# Substitutions in a minibinder against an S-layer homology domain-containing protein

The target is an S-layer homology domain-containing protein from *Rothia mucilaginosa*.

Target sequence: MRVSVGLFAPRRWSPVSEDYFGAEDPVTRGELITMFYRLAGSPAVTRPEHSPYADVDESDPNYDAYLWARQERITSGWVDGKFHAEARLSNASAVALLYRADGAQKIQMSGSSPFSDVSSATPFYRQIVWASRHGVSTVSEGNAFEPTAQTSRGRVAMMMYLYFRTS

Starting minibinder: MVDEQLNELGIKLPSAKASFKETKKVLSKILEDYKIPPEEKKIFKKILKKLKKKNKNSRDIIELLFFLIKGKAKILKN

Predicted starting complex, target first:
Amino acid sequence: MRVSVGLFAPRRWSPVSEDYFGAEDPVTRGELITMFYRLAGSPAVTRPEHSPYADVDESDPNYDAYLWARQERITSGWVDGKFHAEARLSNASAVALLYRADGAQKIQMSGSSPFSDVSSATPFYRQIVWASRHGVSTVSEGNAFEPTAQTSRGRVAMMMYLYFRTS
Amino acid sequence: MVDEQLNELGIKLPSAKASFKETKKVLSKILEDYKIPPEEKKIFKKILKKLKKKNKNSRDIIELLFFLIKGKAKILKN
């Protein structure tokens, strides 16, 4: 006779298997911004007469999140007038968005780069320094930040965990 | 989709208006199922408290915490 379905069912379909999490999957701009919006309590936003983004329809279920991010100066999209919700984030751009969501406070710049592969010429250098100082950065082997590498769901989850742990 | 993953653990998402106590119970079940160490459990409960101050929707809070827990559990498993 088959063992109890309750005991067996959680083990067979256990969410601890990485099948459901997708730790190596990319993270898009839309996903991260929507997460920030929900973290903020999904604040009400004033909708303009027309979308400020050529690629975002007003019926998009995340439209308010994108408006909120613009209003809060987290991002106003790209120079082409588009939001690019499906664009995949790099480690540097994910940290830059978190920095701005945290309020874009002044960053004290002193000393050398905190990471072996980051210099003052690296895009988002100041925001990467912010991440290091606030303990919200993860590193790869050799004290590498990997600023231009595509970030992952696992890396974003760790970044957010560290952010909330320290703030 | 989060509903499906939690249902497989035998856990229901709380109502959007669930109390802190109800929300904490759901969080505790998730932490137990993912075998999160006691020190880290304390951190997640502290994060819950911070999130409840800014966000009234307990579903959003659990969805975020579940995301963080899955990420942490992946690292611990390694």
């Amino acid at each position: 006779m088959r063992v109890s379905v309750g005991l067996f069912a959680p083990r067979r379909w256990s969410p601890v298997s990485e099948d459901y999490f997708g730790a190596e999957d990319p993270v898009t701009r839309g996903e991260l911004i929507t997460m920030f919006y929900r973290l903020a309590g999904s604040p009400a936003v004033t909708r303009p007469e027309h979308s400020p983004y050529a690629d975002v329809d007003e019926s998009d279920p995340n439209y308010d999140a994108y408006l909120w991010a613009r209003q809060e100066r987290i991002t106003s999209g790209w120079v082409d007038g588009k939001f690019h919700a499906e664009a995949r984030l790099s480690n540097a751009s994910a940290v830059a968005l978190l920095y701005r969501a945290d309020g874009a406070q002044k960053i004290q710049m002193s000393g050398s780069s905190p990471f072996s592969d980051v210099s003052s010429a690296t895009p988002f250098y100041r925001q990467i320094v912010w991440a290091s100082r606030h303990g919200v950065s993860t590193v790869s082997e050799g004290n590498a930040f990997e600023p231009t590498a595509q970030t992952s769901r696992g890396r974003v989850a760790m970044m957010m965990y560290l952010y909330f742990r320290t703030s | 989709m989060v509903d499906e993953q939690l249902n497989e653990l035998g856990i229901k998402l709380p109502s959007a208006k669930a109390s802190f106590k109800e929300t904490k119970k759901v969080l505790s079940k998730i932490l137990e199922d993912y075998k999160i160490p006691p020190e880290e459990k304390k951190i997640f409960k502290k994060i819950l408290k911070k999130l409840k101050k800014k966000n009234k929707n307990s579903r959003d809070i659990i969805e975020l915490l579940f995301f963080l827990i899955k990420g942490k559990a992946k690292i611990l498993k390694n």

All structures and binding effects described here are computed predictions, not measurements.

## E40M/K50V/E63D

In the starting binder, our first template, E40 hydrogen-bonds to target Y161, K50 hydrogen-bonds to the backbone of target F164 and S167, and E63 forms a salt bridge with target R38.

The variant is predicted to bind far worse. It has no reliable pose, so the responsible substitution is unknown.

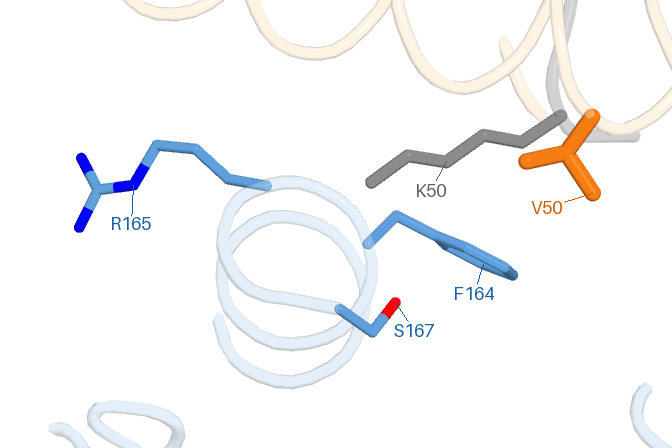
K50V laid onto the template's pose near target F164, R165 and S167, with the old side chain gray, the new one orange and target residues blue. In every panel, a dashed line is a polar contact in that particular model; the discussion ignores those that don't recur across predictions.

## E40D/L64F/I75Y

Binder E40 bonds to target Y161. On helix 4, L64 rests against target M35, L39 and F164, and I75 against M158.

This variant is a better predicted binder and becomes the template. D40 keeps the hydrogen bond, F64 also reaches target M160, and Y75 adds target G154. The larger rings probably fill the surface more fully, though no substitution can be credited alone.

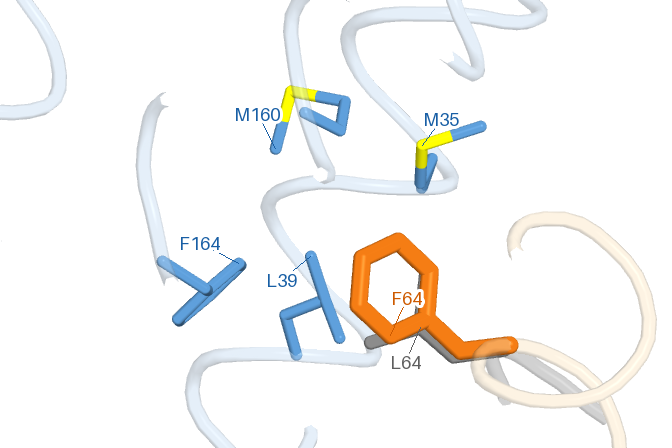
L64F among target M35, L39, M160 and F164.

## M1H/D40S/F67L

Binder M1 has no steady contact, D40 bonds to target Y161, and F67 lies against target F21, R153, V156 and A157.

Together these substitutions are predicted to weaken binding. H1 and S40 only graze the target, and L67 loses target V156 and A157. Leucine may be too small to replace the ring.

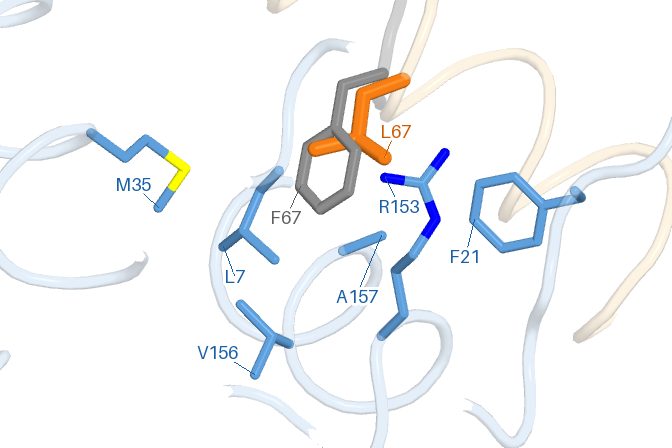
F67L with target L7, F21, M35, R153, V156 and A157.

## Q5N/D40E/L51M/E63L

In the template, Q5 brushes target V16 and Y20, D40 bonds to Y161, L51 touches F164, and E63 pairs with R38.

Predicted binding is about the same, so the template stays. In a shifted pose, N5 and E40 lack steady contacts, M51 still meets target F164, and L63 finds target F8. The lost hydrogen bond and salt bridge seem dispensable, or else new packing offsets them.

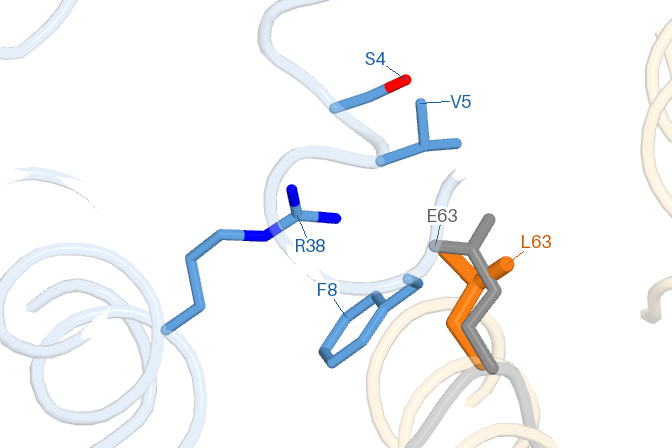
E63L near target S4, V5, F8 and R38.

## E8D/F64Y/F67W/Y75T

Binder E8 touches target V16, and Y75 covers G154 and M158. F64 sits among target M35, L39, M160 and F164, while F67 spans F21, R153, V156 and A157.

The result is a much poorer predicted binder. D8 loses its contact, T75 keeps only target M158, Y64 trades target M160 for F8, and W67 moves toward target L7 and M35. A hydroxyl or a bulkier ring may fit these greasy sites badly.

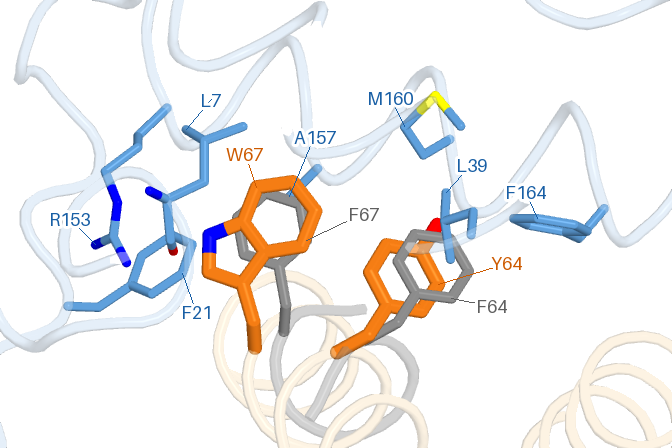
F67W and F64Y with target L7, F21, L39, R153, A157, M160 and F164.

## Q5A/F67H/L68F

Binder Q5 skims target V16 and Y20. F67 and L68 share target A157, with F67 extending to F21 and L68 to M160 and Y161.

Binding is predicted to be far weaker, and no dependable pose emerges. A polar histidine and an enlarged neighbor could both disturb this hydrophobic patch.

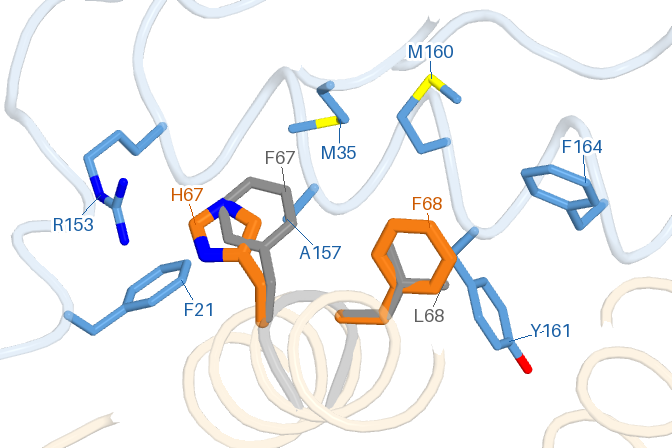
F67H and L68F laid onto the template's pose near target F21, A157, M160 and Y161.

## F44L/D60I/K70L

Binder F44 contacts target Y161, D60 forms a salt bridge with R38, and K70 lies on F21 near the like-charged R153.

This combination is predicted to bind much worse, with no trustworthy pose to explain it. One possibility is that β-branched isoleucine suits helical position 60 poorly.

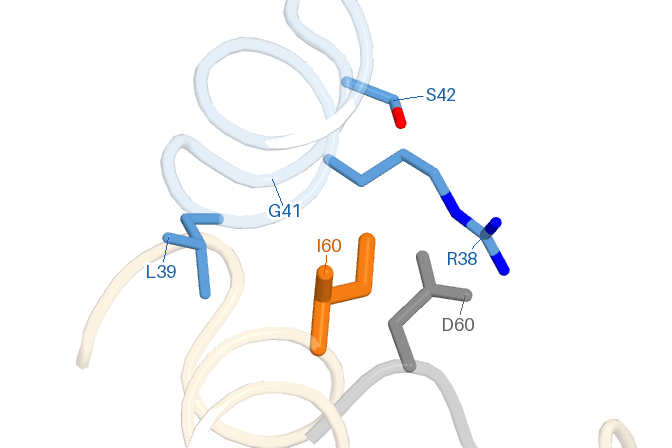
D60I laid onto the template's pose beside target R38, L39, G41 and S42.

## I43F/K50L/K72I

Binder I43 rests on target Y161 and R165, K50 bonds to the backbone of F164 and S167, and K72 lies along M158 and Y161.

Predicted binding hardly moves. F43 keeps the same partners, L50 only brushes target F164, and I72 adds target A157. Lysine 72 probably contributes through its carbon chain more than its charge.

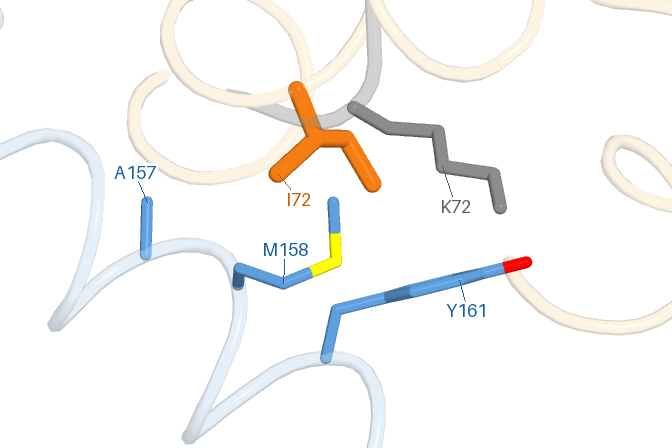
K72I against target A157, M158 and Y161.

## Q5V/F44M/F64M/G71I

Binder Q5 lightly touches target V16 and Y20, and G71 grazes F21 and A157. F44 meets target Y161, and F64 fills the patch around M35 and F164.

These substitutions are predicted to weaken binding greatly. The pose shifts, and although V5, M44 and I71 all make contact, M64 scarcely does, and binder L68 leaves target M160 and Y161. Losing the ring or crowding position 71 may unseat helix 4.

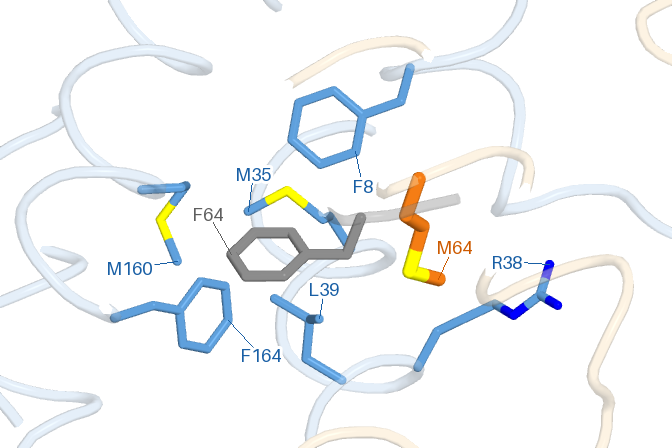
F64M with target F8, M35, R38, L39, M160 and F164.

## F44R/N55V/E63D/Y75F

Binder F44 touches target Y161, and N55, in a loop, bonds to the backbone of R38 and L39. E63 pairs with target R38, and Y75 covers G154 and M158.

The variant is a far poorer predicted binder, without a credible pose. E63D has now accompanied this result twice, but never alone, so the cause stays open.

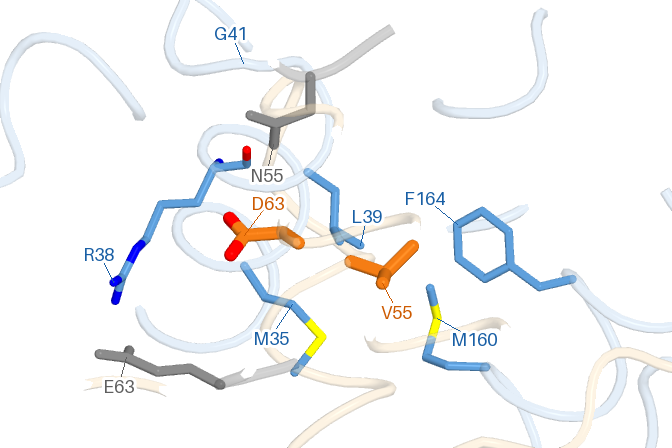
N55V and E63D laid onto the template's pose near target M35, R38, L39 and G41.

## E4D/F44L/K70R

Binder E4 has no steady partner, F44 contacts target Y161, and K70 lies on F21 close to R153.

The variant is predicted to bind about as well as the template. D4 stays free, and L44 retains target Y161, suggesting that a ring is unnecessary there. R70 gains a salt bridge to target D19 and a bond to the Y20 backbone, without evident net benefit.

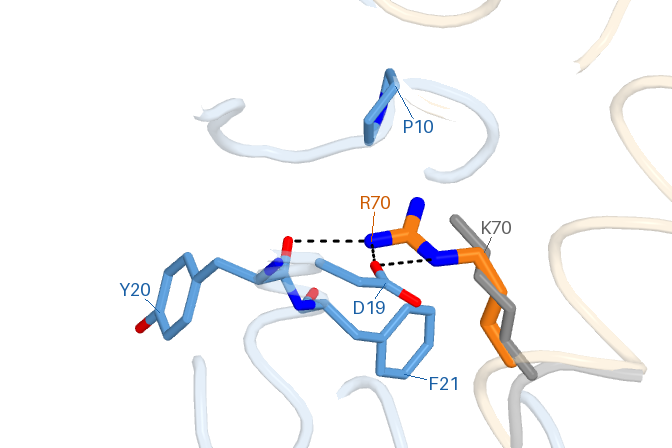
K70R near target P10, D19, Y20 and F21.

## F67I/L68I/Y75W

Along helix 4, F67 contacts target F21, R153, V156 and A157, L68 contacts A157, M160 and Y161, and Y75 contacts G154 and M158.

A large weakening of binding is predicted. I67 slides toward target L7 and F8, I68 loses target M160, and W75 swaps target G154 for T138. Isoleucine's branched shape probably cannot reach as the original side chains do.

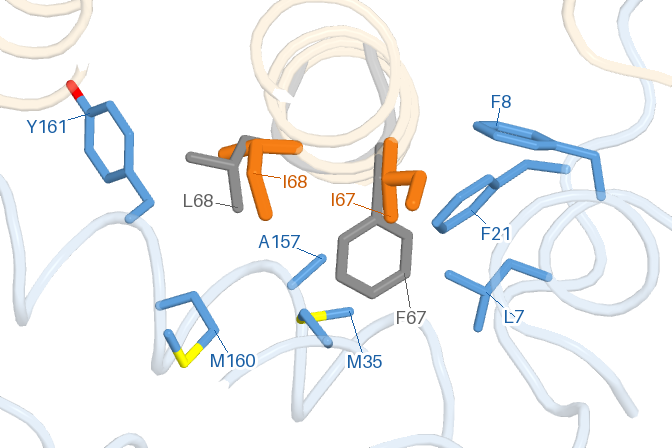
F67I and L68I with target L7, F8, F21, M35, A157, M160 and Y161.

## E4A/L51F/K54L

Binder E4 is free of steady contact, while on helix 3, L51 leans on target F164 and K54 grazes A40.

This variant is predicted to bind worse. A4 meets target W13, F51 turns to L39, and L54 takes over F164. Binder N55 loses its bond to target L39 and D60 its packing against R38, so the added bulk may displace this corner.

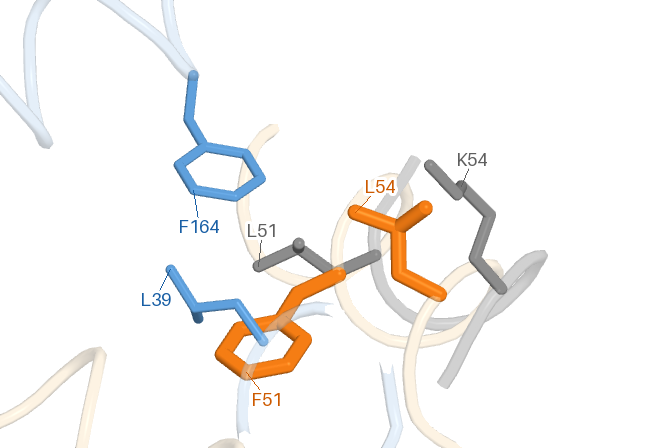
K54L and L51F beside target L39 and F164.

## D3E/I43T/F44L/K72R

Binder D3 makes no lasting contact. I43, F44 and K72 surround target Y161, with I43 also touching R165 and K72 touching M158.

Predicted binding is essentially unchanged. E3 remains free and the other replacements keep their partners, suggesting that this rim accepts varied side chains.

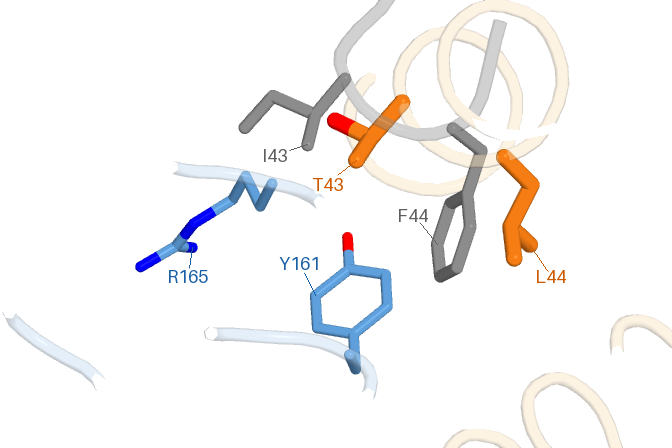
I43T and F44L against target Y161 and R165.

## E8K/I47T/D60Q

Binder E8 touches target V16, I47 bridges Y161 and F164, and D60 pairs with R38.

The variant is a similar predicted binder, and the template stays. K8 loses contact, T47 keeps only target F164, and Q60 lies against target V3 and R38. Both salt bridges to R38 disappear, suggesting that neither is essential.

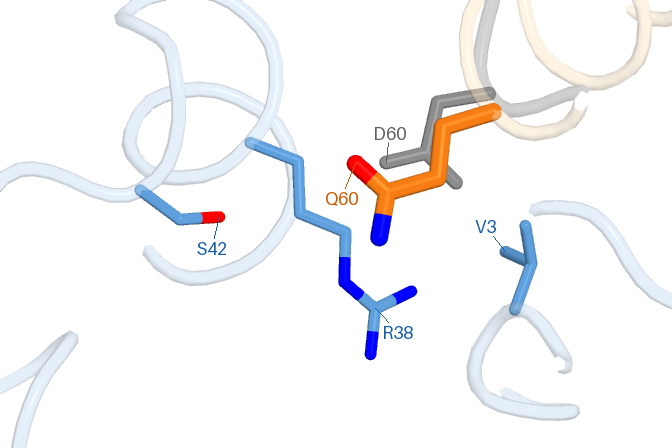
D60Q near target V3, R38 and S42.

## K45F/F64L/F67Y/G71Y

Binder K45 has no steady partner. F64 occupies the patch around target M35 and M160, F67 spans F21 to A157, and G71 skims F21 and A157.

This set is predicted to bind far worse. F45 makes no steady contact, while both tyrosines form hydrogen bonds and Y71 packs widely. However, L64 loses target M35 and M160, and binder L68 loses M160 and Y161. The new bonds apparently cannot repay the disrupted core.

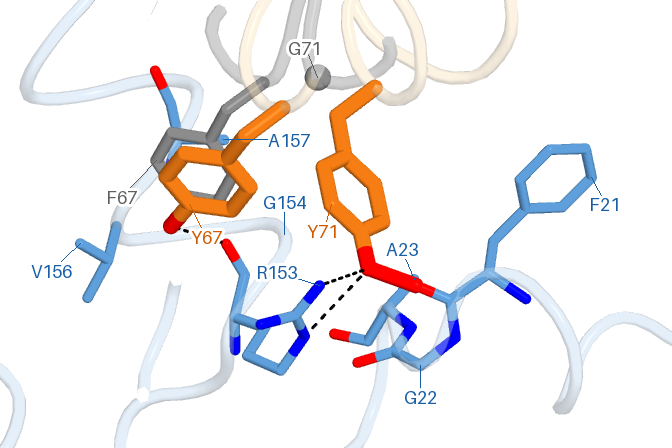
F67Y and G71Y with target F21, G22, A23, R153, G154, V156 and A157.

## I47L/F67Y/G71S

Binder I47 contacts target Y161 and F164, while F67 and G71 both face F21 and A157.

The substitutions are predicted to weaken binding. L47 keeps only target F164, S71 touches F21, and Y67 bonds to the backbone of R153 and A157. Binder L68 again loses target M160, hinting that additions at 67 or 71 nudge the helix away.

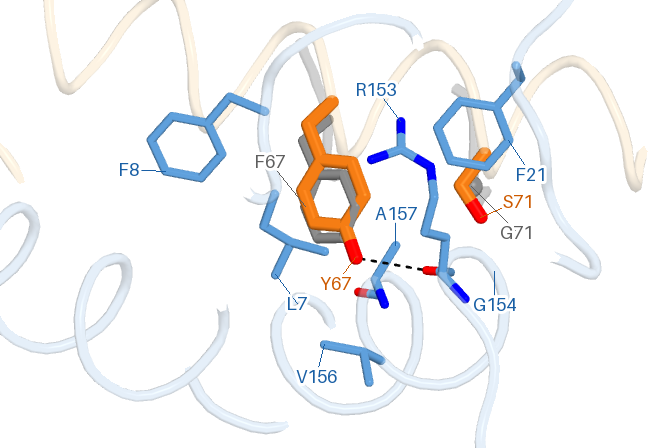
F67Y and G71S with target L7, F8, F21, R153, G154, V156 and A157.

## M1S/N55M/D60Q/K70V

Binder M1 lacks steady contact, N55 bonds to the backbone of target R38 and L39, D60 pairs with R38, and K70 lies on F21 near R153.

This variant is predicted to bind better, and all its substitutions are kept. S1 stays free, M55 lies against target R38 and L39, Q60 against R38, and V70 against Y20 and F21. Binder helix 1 gains contacts with target A9, P10 and W13. Added packing and relief of charge repulsion may outweigh the lost polar bonds, but the contributions cannot be separated.

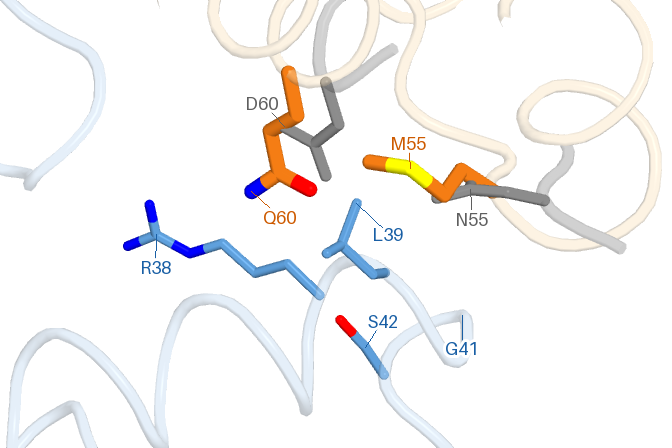
N55M and D60Q beside target R38, L39, G41 and S42.

## The resulting design

The best design carries M1S/E40D/N55M/D60Q/L64F/K70V/I75Y. It is predicted to bind better than the start, with a confidently modelled interface.

Final sequence: SVDEQLNELGIKLPSAKASFKETKKVLSKILEDYKIPPEDKKIFKKILKKLKKKMKNSRQIIEFLFFLIVGKAKYLKN

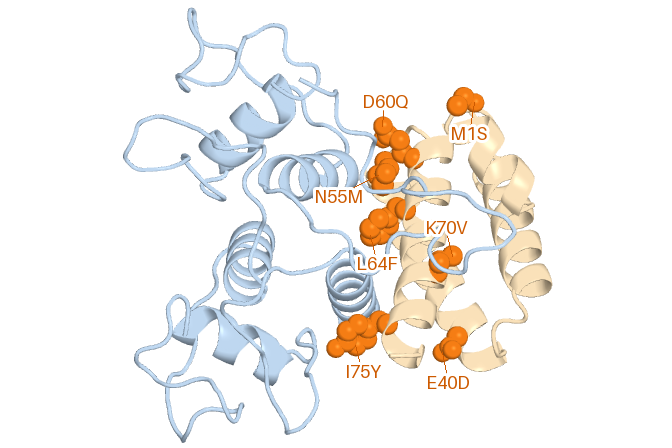
The final complex, with the target pale blue, the binder pale orange and the substituted side chains as orange spheres.

## What this target wants from a binder

The predictions favor a hydrophobic face on binder helix 4: F64 against target M35, L39, M160 and F164, F67 against F21, V156 and A157, and L68 against A157, M160 and Y161. They also favor keeping glycine at 71 and tyrosine at 75, over target G154 and M158. Every variant that replaces one of these is a poorer predicted binder, though always alongside other substitutions.

Around this core, uncharged side chains that pack, such as M55, Q60 and V70, look suitable, and salt bridges to target R38 appear optional. Binder positions 43, 44 and 72, around target Y161, accept some variety.

The predictions argue against resizing the core side chains, crowding positions 51 and 54 together, or gaining hydrogen bonds at the cost of core packing.